Edits to a nanobody directed at a bacterial phasin family protein

The starting design was a 115-residue nanobody (VHH), modelled against a mostly helical stretch of a bacterial phasin family protein. All structures and binding outcomes described here were predicted by computer, and none was measured.

Target sequence: MAEQEKPKEEKTRRDNFWESMGKTFHTAATGAQRYTRLVQKKIDLATTQRKIPAVHGELGKLIDDLHAQGETRFLENTEVVELLGKLDHLRQTVATIEKEMEEVKKKESANPEDASTH

Starting design: QVQLQESGGGLVQAGGSLRLSCAVSGITASTYLIYWYRQAPGKQRELVAIIAPSGYTIYADSAKGRFTISRDNTKNTVYLQMDNLKPEDTAVYYCNAVKGSSNYWGQGTQVTVSS

Modelled complex:
Amino acid sequence: MAEQEKPKEEKTRRDNFWESMGKTFHTAATGAQRYTRLVQKKIDLATTQRKIPAVHGELGKLIDDLHAQGETRFLENTEVVELLGKLDHLRQTVATIEKEMEEVKKKESANPEDASTH
Amino acid sequence: QVQLQESGGGLVQAGGSLRLSCAVSGITASTYLIYWYRQAPGKQRELVAIIAPSGYTIYADSAKGRFTISRDNTKNTVYLQMDNLKPEDTAVYYCNAVKGSSNYWGQGTQVTVSS
């Protein structure tokens, strides 16, 4: 499945599009809808995962700068702890999305007719 | 006005347990980084534990496996559960709340562990 890097989600335009799609299709449980849901979770996963190397870079630069200034007690620096907390949050988000994707795959395996339209 | 009030210290025999409380007023503790520090006589103040707003926790090596930091947001209070206490844990324990340029300290609570 090709990764959808775009688009930046603008609340107004994206919300109206999905509302319009929902109103057009009365029944929500189709194979195309399940496929769209899994694709969206893959996009969310990739988007979240890309933030982790960026935060690693910020943390690495901060540690380097602090060390150059003579600081050795890195965990007593509030920015260091805040960046570690941001990484923790991102990792939890990845784990949540991965769990949700696994649950979707279990439902597709239990009903392979819907899954065969990929 | 912001106030951090530590409590729960005292004298305990080695192997015993204590639960320290840091009661916070004037700010919402759950939006701050909360540190526990300790300082023994003649020694530099040292980090013991941290809890971030997300609930992420960090422990000093001396505390890992024995101490647990936690927060009760309904009481605006942070705790340090200390188990299997050793004489080297004897110190004054301080809580510290940090967010941006804001930095607040409590007055400390004495913990004394006898052998």
């Amino acid at each position: 499945m090709a990764e959808q890097e775009k688009p930046k989600e603008e609340k107004t335009r994206r919300d109206n599009f999905w509302e319009s799609m929902g109103k057009t299709f009365h029944t929500a449980a189709t194979g195309a809808q399940r496929y769209t849901r899994l694709v969206q979770k893959k996009i969310d996963l990739a988007t979240t995962q890309r933030k982790i190397p960026a935060v690693h870079g910020e943390l690495g630069k901060l540690i380097d700068d602090l060390h150059a200034q003579g600081e050795t007690r890195f965990l007593e620096n509030t920015e260091v702890v805040e960046l570690l907390g941001k990484l923790d949050h991102l990792r939890q988000t990845v784990a949540t999305i991965e769990k949700e994707m696994e649950e979707v795959k279990k439902k597709e395996s239990a009903n392979p007719e819907d899954a065969s339209t990929h | 006005q912001v106030q951090l009030q530590e409590s729960g210290g005292g004298l305990v025999q080695a192997g015993g347990s204590l639960r320290l409380s840091c009661a916070v007023s004037g700010i919402t503790a759950s939006t701050y980084l909360i540190y526990w520090y300790r300082q023994a006589p003649g020694k530099q103040r040292e980090l013991v534990a941290i809890i971030a707003p997300s609930g992420y926790t960090i422990y000093a090596d001396s505390a890992k496996g024995r101490f647990t930091i936690s927060r009760d947001n309904t009481k605006n209070t942070v705790y340090l559960q200390m188990d299997n206490l050793k004489p080297e844990d004897t110190a004054v324990y301080y809580c510290n709340a940090v967010k941006g340029s804001s930095n607040y300290w409590g007055q400390g609570t004495q913990v004394t562990v006898s052998s």

Residues were numbered sequentially along each chain, not by an antibody scheme. From the binder's CDR1, Leu33 rested on target Thr78 and Val81. In CDR2, Ile50 and Ile58 lay against target Leu75 and Val81, and Tyr56 covered target Leu84, Gly85 and Asp88. Val98 of CDR3 met target Thr78. In the framework, Tyr37 touched target Glu76, Leu47 touched target Leu75, and Gln44 hydrogen-bonded to Arg73 in a target loop.

1. The mutant with binder Ile58 changed to Pro was predicted to bind more strongly than the starting design. Isoleucine had packed against target Leu75 and Val81, whereas proline only grazed Leu75, so the contacts did not explain the gain. The proline ring may have restricted the backbone to a favorable shape. This mutant became the working design.

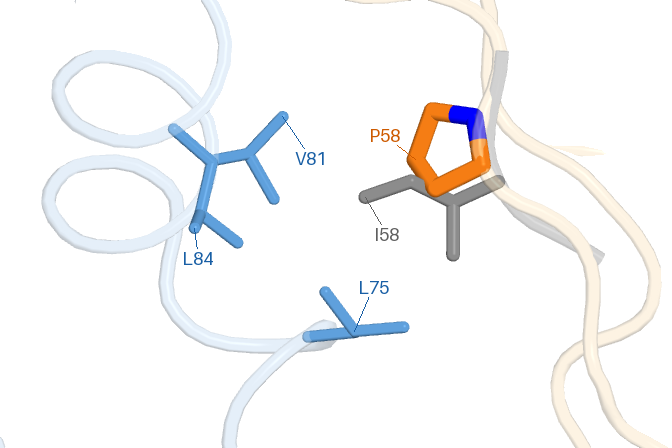
Binder Ile58 to Pro near target Leu75, Val81 and Leu84, with the old side chain in gray, the new one in orange and target residues in blue. The close-ups each come from a single predicted structure, whose polar contacts are dashed; the text counts only contacts that most of the models share.

2. Relative to the working design, the mutant with binder Tyr56 changed to Phe was expected to bind about equally well. Both rings covered target Leu84, Gly85 and Asp88, suggesting that the tyrosine hydroxyl added little. Binder Gln44 also regained its hydrogen bond to target Arg73. Tyr56 was retained.

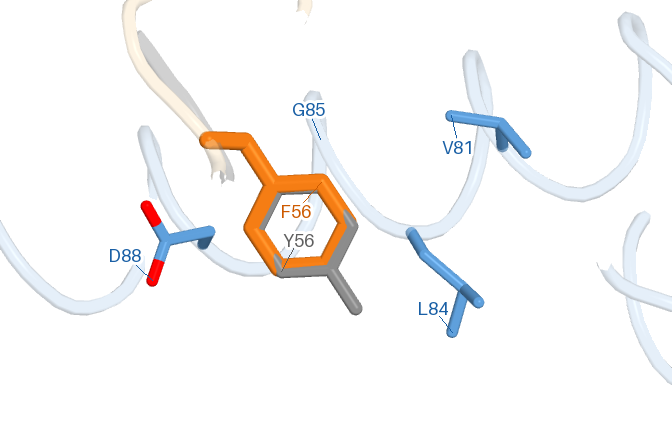
Binder Tyr56 to Phe near target Val81, Leu84, Gly85 and Asp88.

3. After the edit of binder Leu33 to Thr, predicted affinity was essentially unchanged. The shorter threonine scarcely reached target Thr78 and Val81, on which leucine had rested, implying that leucine's packing there contributed little. The edit was not carried forward.

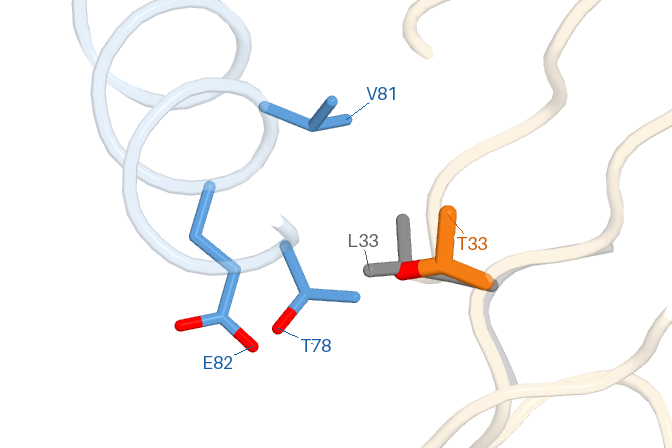
Binder Leu33 to Thr near target Thr78, Val81 and Glu82.

4. Changing binder Pro58 to Glu gave a mutant whose computed binding was weaker than that of the working design. Glutamate made fuller contact with target Leu75 than proline had. A charge beside that nonpolar side chain, or the loss of proline's rigidity, may have outweighed the added contact. Pro58 was kept.

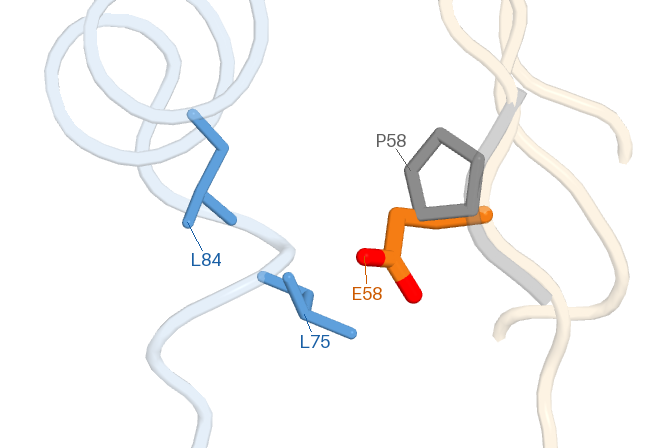
Binder Pro58 to Glu near target Leu75 and Leu84.

5. Relative to the working design, the mutant combining binder Tyr35 to Asn and Tyr56 to Thr was predicted to bind far worse. Tyr35 had hydrogen-bonded to the backbone of target Leu75 and leaned on target Thr78, while Tyr56 had covered target Leu84, Gly85 and Asp88. With small polar side chains in place of both rings, the binder could not be placed reliably on the target. The effects of the edits could not be separated, and neither was kept.

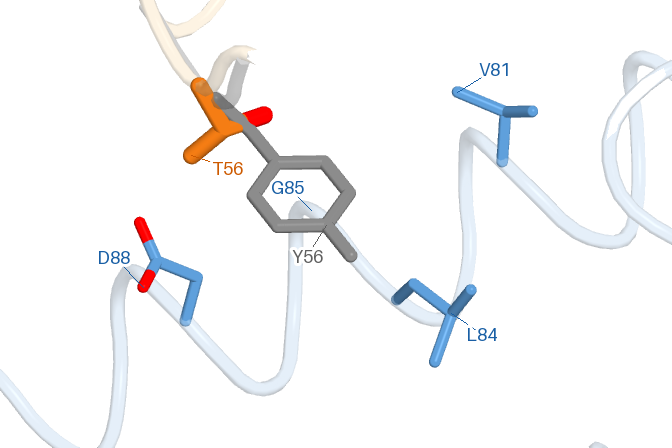
Binder Tyr56 to Thr, overlaid on the earlier pose, near target Val81, Leu84, Gly85 and Asp88.

6. After the edit of binder Tyr35 to Leu alone, predicted affinity fell sharply, and no dependable bound arrangement emerged. A leucine side chain cannot form the hydrogen bond that tyrosine had made to the backbone of target Leu75. The position therefore seemed to need a donor with enough reach, and Tyr35 was retained.

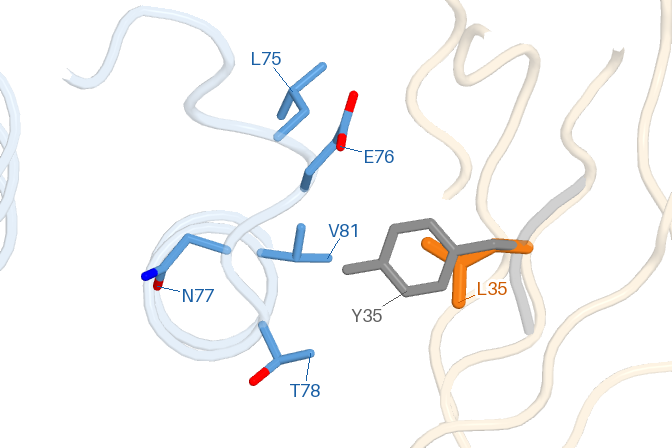
Binder Tyr35 to Leu, overlaid on the earlier pose, near target Leu75, Glu76 and Thr78.

7. The mutant pairing binder Tyr35 to Val with Tyr56 to Ile had far weaker computed binding than the working design. Its position on the target was too uncertain for new contacts to be assigned. These branched, nonpolar side chains offered neither a donor for the backbone of target Leu75 nor a flat face for the surface around target Gly85. Either loss could have been responsible, and both edits were dropped.

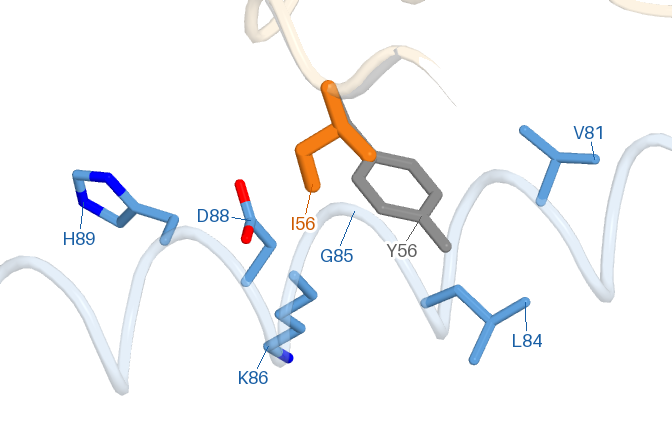
Binder Tyr56 to Ile, overlaid on the earlier pose, near target Val81, Leu84, Gly85 and Asp88.

8. Compared with the working design, the mutant with binder Leu33 changed to Phe was expected to bind better. Phenylalanine kept the contacts with target Thr78 and Val81 and extended to Glu82, while binder Tyr35 gained a hydrogen bond to the backbone of target Glu76. Residues three or four apart share a face of a helix, and the broad ring probably covered that face more fully than leucine or threonine had. Phe33 joined Pro58 in the working design.

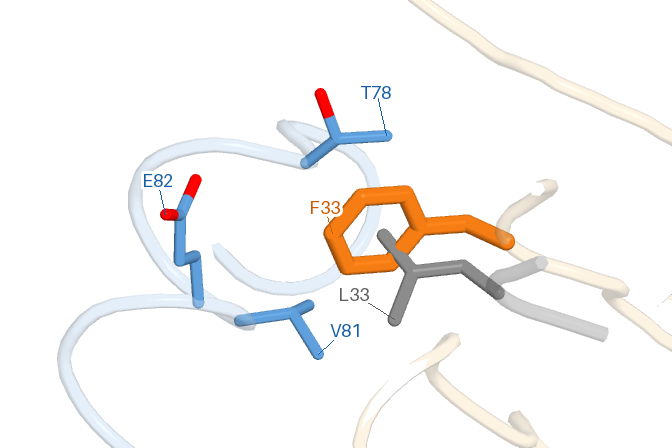
Binder Leu33 to Phe near target Thr78, Val81 and Glu82.

9. After the joint edits of binder Phe33 to His and Tyr35 to Arg, predicted affinity improved. Histidine preserved the packing against target Thr78, Val81 and Glu82 and added a hydrogen bond to Glu82. Arginine kept the bond to the backbone of target Glu76, but gave up tyrosine's bond to target Leu75 and its packing against Glu76 and Thr78. Binder Tyr37 also gained a hydrogen bond to target Glu76. A polar ring and a positive charge plausibly suited this acidic patch, although neither edit could be credited alone. Both entered the working design.

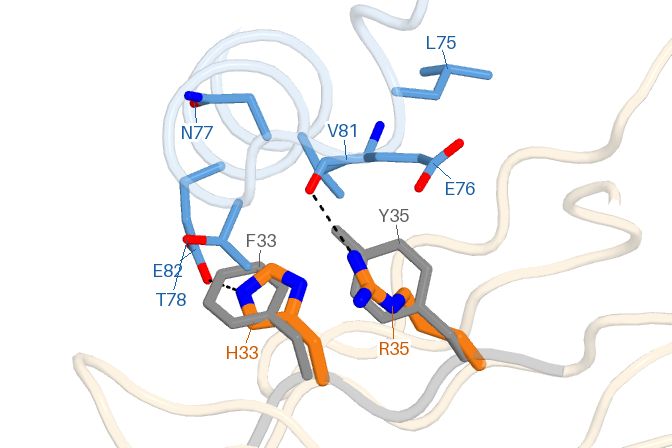
Binder Phe33 to His and Tyr35 to Arg near target Leu75, Glu76, Thr78, Val81 and Glu82.

10. Relative to the working design, the mutant with binder Arg35 changed to Leu was predicted to bind far worse. Arginine had donated a hydrogen bond to the backbone of target Glu76, and with leucine no reliable complex was obtained. As in mutant 6, removing a long donor from this position appeared costly. Arg35 stayed.

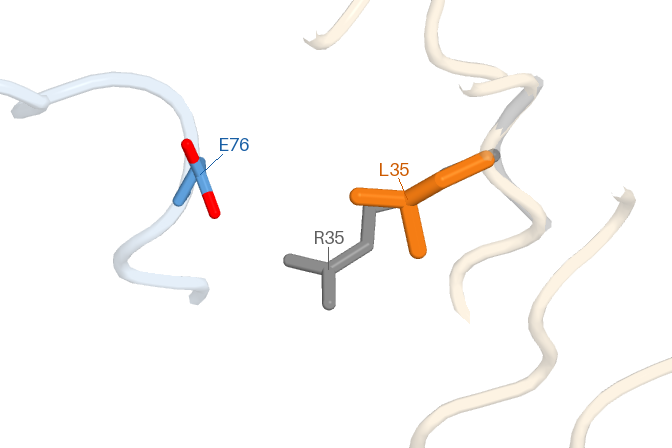
Binder Arg35 to Leu, overlaid on the earlier pose, near target Glu76.

11. After the edit of binder Ile50 to Trp, modelled affinity was greatly reduced. Isoleucine had sat against target Leu75 and Val81, whereas tryptophan met Val81 and Leu84. The binder moved on the target, and its Tyr37 lost the hydrogen bond to target Glu76. The indole was probably too bulky for the original fit, and Ile50 was kept.

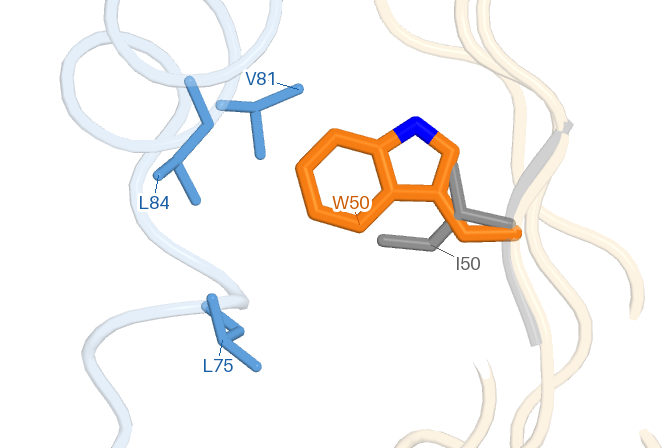
Binder Ile50 to Trp, with the previous binder overlaid on the new pose, near target Leu75, Val81 and Leu84.

12. Changing binder Tyr56 to Met gave a mutant with much weaker predicted binding than the working design. Tyrosine by then lay across target Val81, Leu84, Gly85 and Asp88, while the mutant had no well-defined placement. Glycine leaves a shallow hollow on a helix, which a flat ring probably filled better than a flexible chain could. The edit was discarded.

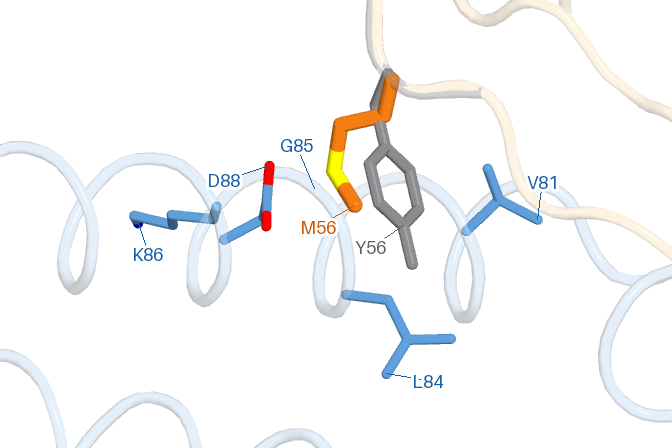
Binder Tyr56 to Met, overlaid on the earlier pose, near target Val81, Leu84, Gly85 and Asp88.

13. For the mutant with binder Arg35 changed to Lys, computed binding was weaker than for the working design. Lysine kept both the positive charge and the hydrogen bond to the backbone of target Glu76, so the contacts left the decline unexplained. Arginine's broad guanidinium group may have offered better bonding geometry. Arg35 was retained.

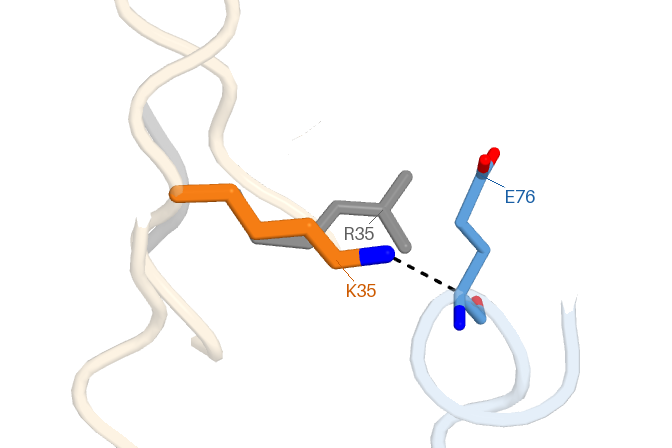
Binder Arg35 to Lys near target Glu76.

14. Compared with the working design, the mutant with binder Tyr56 changed to Trp was expected to bind far worse. Tyrosine had fitted against target Val81, Leu84, Gly85 and Asp88, but tryptophan yielded no trustworthy bound structure. Since phenylalanine had been tolerated, the site seemed to select for ring size as well as aromatic character. Tyr56 stayed.

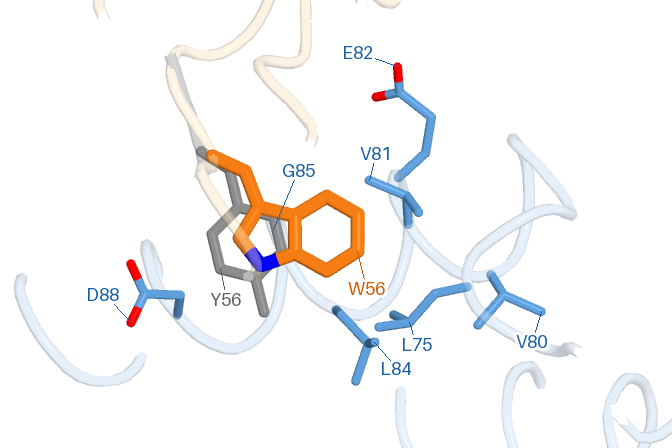
Binder Tyr56 to Trp, overlaid on the earlier pose, near target Val81, Leu84, Gly85 and Asp88.

15. After the edit of binder Tyr59 to Gly, predicted affinity remained about the same. Tyrosine had only brushed target Leu75, and glycine made no consistent contact, although binder Pro58 now rested on target Val81. The side chain at position 59 appeared peripheral to the interface. The edit was not adopted.

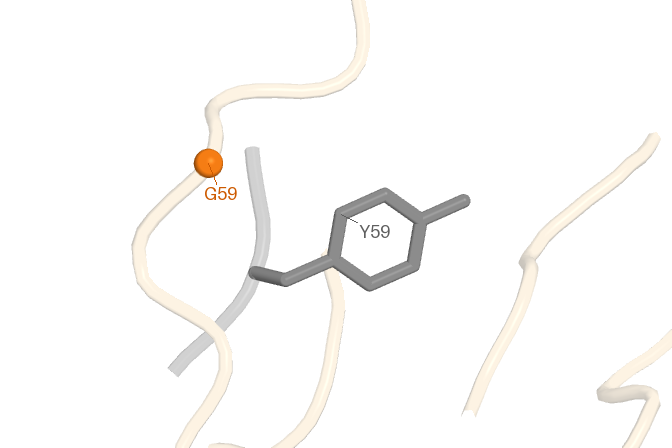
Binder Tyr59 to Gly, with the previous binder overlaid on the new pose and no target residue near enough to be drawn.

16. The mutant combining binder Ile50 to Val and Pro53 to Leu had weaker predicted binding than the working design. Valine, one carbon smaller, only skimmed target Leu75 and Val81, and leucine lost proline's faint contact with target Glu82. Binder Leu47 gained a contact with target Glu76. Looser packing at position 50 was a plausible cause, but the loss of proline from the loop could also have mattered. Neither edit was kept.

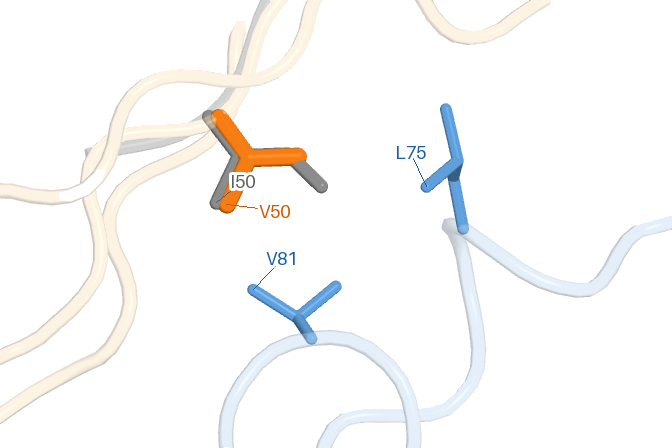
Binder Ile50 to Val near target Leu75 and Val81.

The best design overall was mutant 9, which differed from the start by Leu33 to His, Tyr35 to Arg and Ile58 to Pro. It was predicted to bind far better than the starting design, and its interface was modelled with moderate confidence.

Final design: QVQLQESGGGLVQAGGSLRLSCAVSGITASTYHIRWYRQAPGKQRELVAIIAPSGYTPYADSAKGRFTISRDNTKNTVYLQMDNLKPEDTAVYYCNAVKGSSNYWGQGTQVTVSS

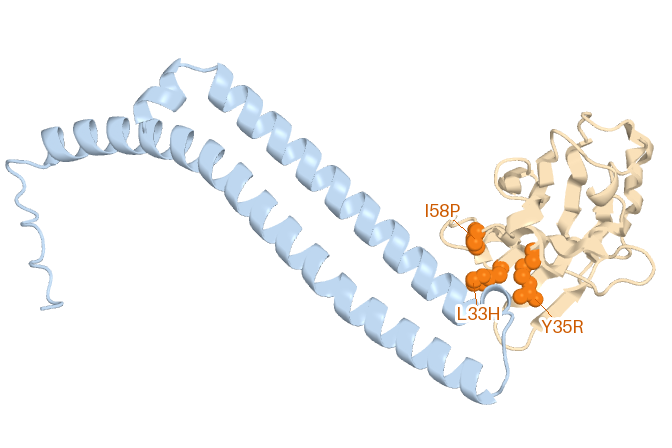
The whole final complex, with the target in pale blue, the binder in pale orange and the side chains that differ from the start as orange spheres.

Taken together, the predictions favored a binder that covered target Leu75, Val81 and Leu84 with closely sized side chains and offered hydrogen bonds to target Glu76 and Glu82. On the binder, they favored Tyr or Phe at position 56, Ile at 50, Pro at 58 and a ring at 33 able to reach target Glu82. At binder position 35 they favored a long donor directed at the target backbone, and Arg35 with His33 was the best pairing tried. Binder Tyr37, Gln44, Leu47 and Val98 completed the interface but were never varied. The predictions weighed most heavily against Leu at 35, Trp at 50 and Met or Trp at 56, and less heavily against Lys at 35 and Glu at 58.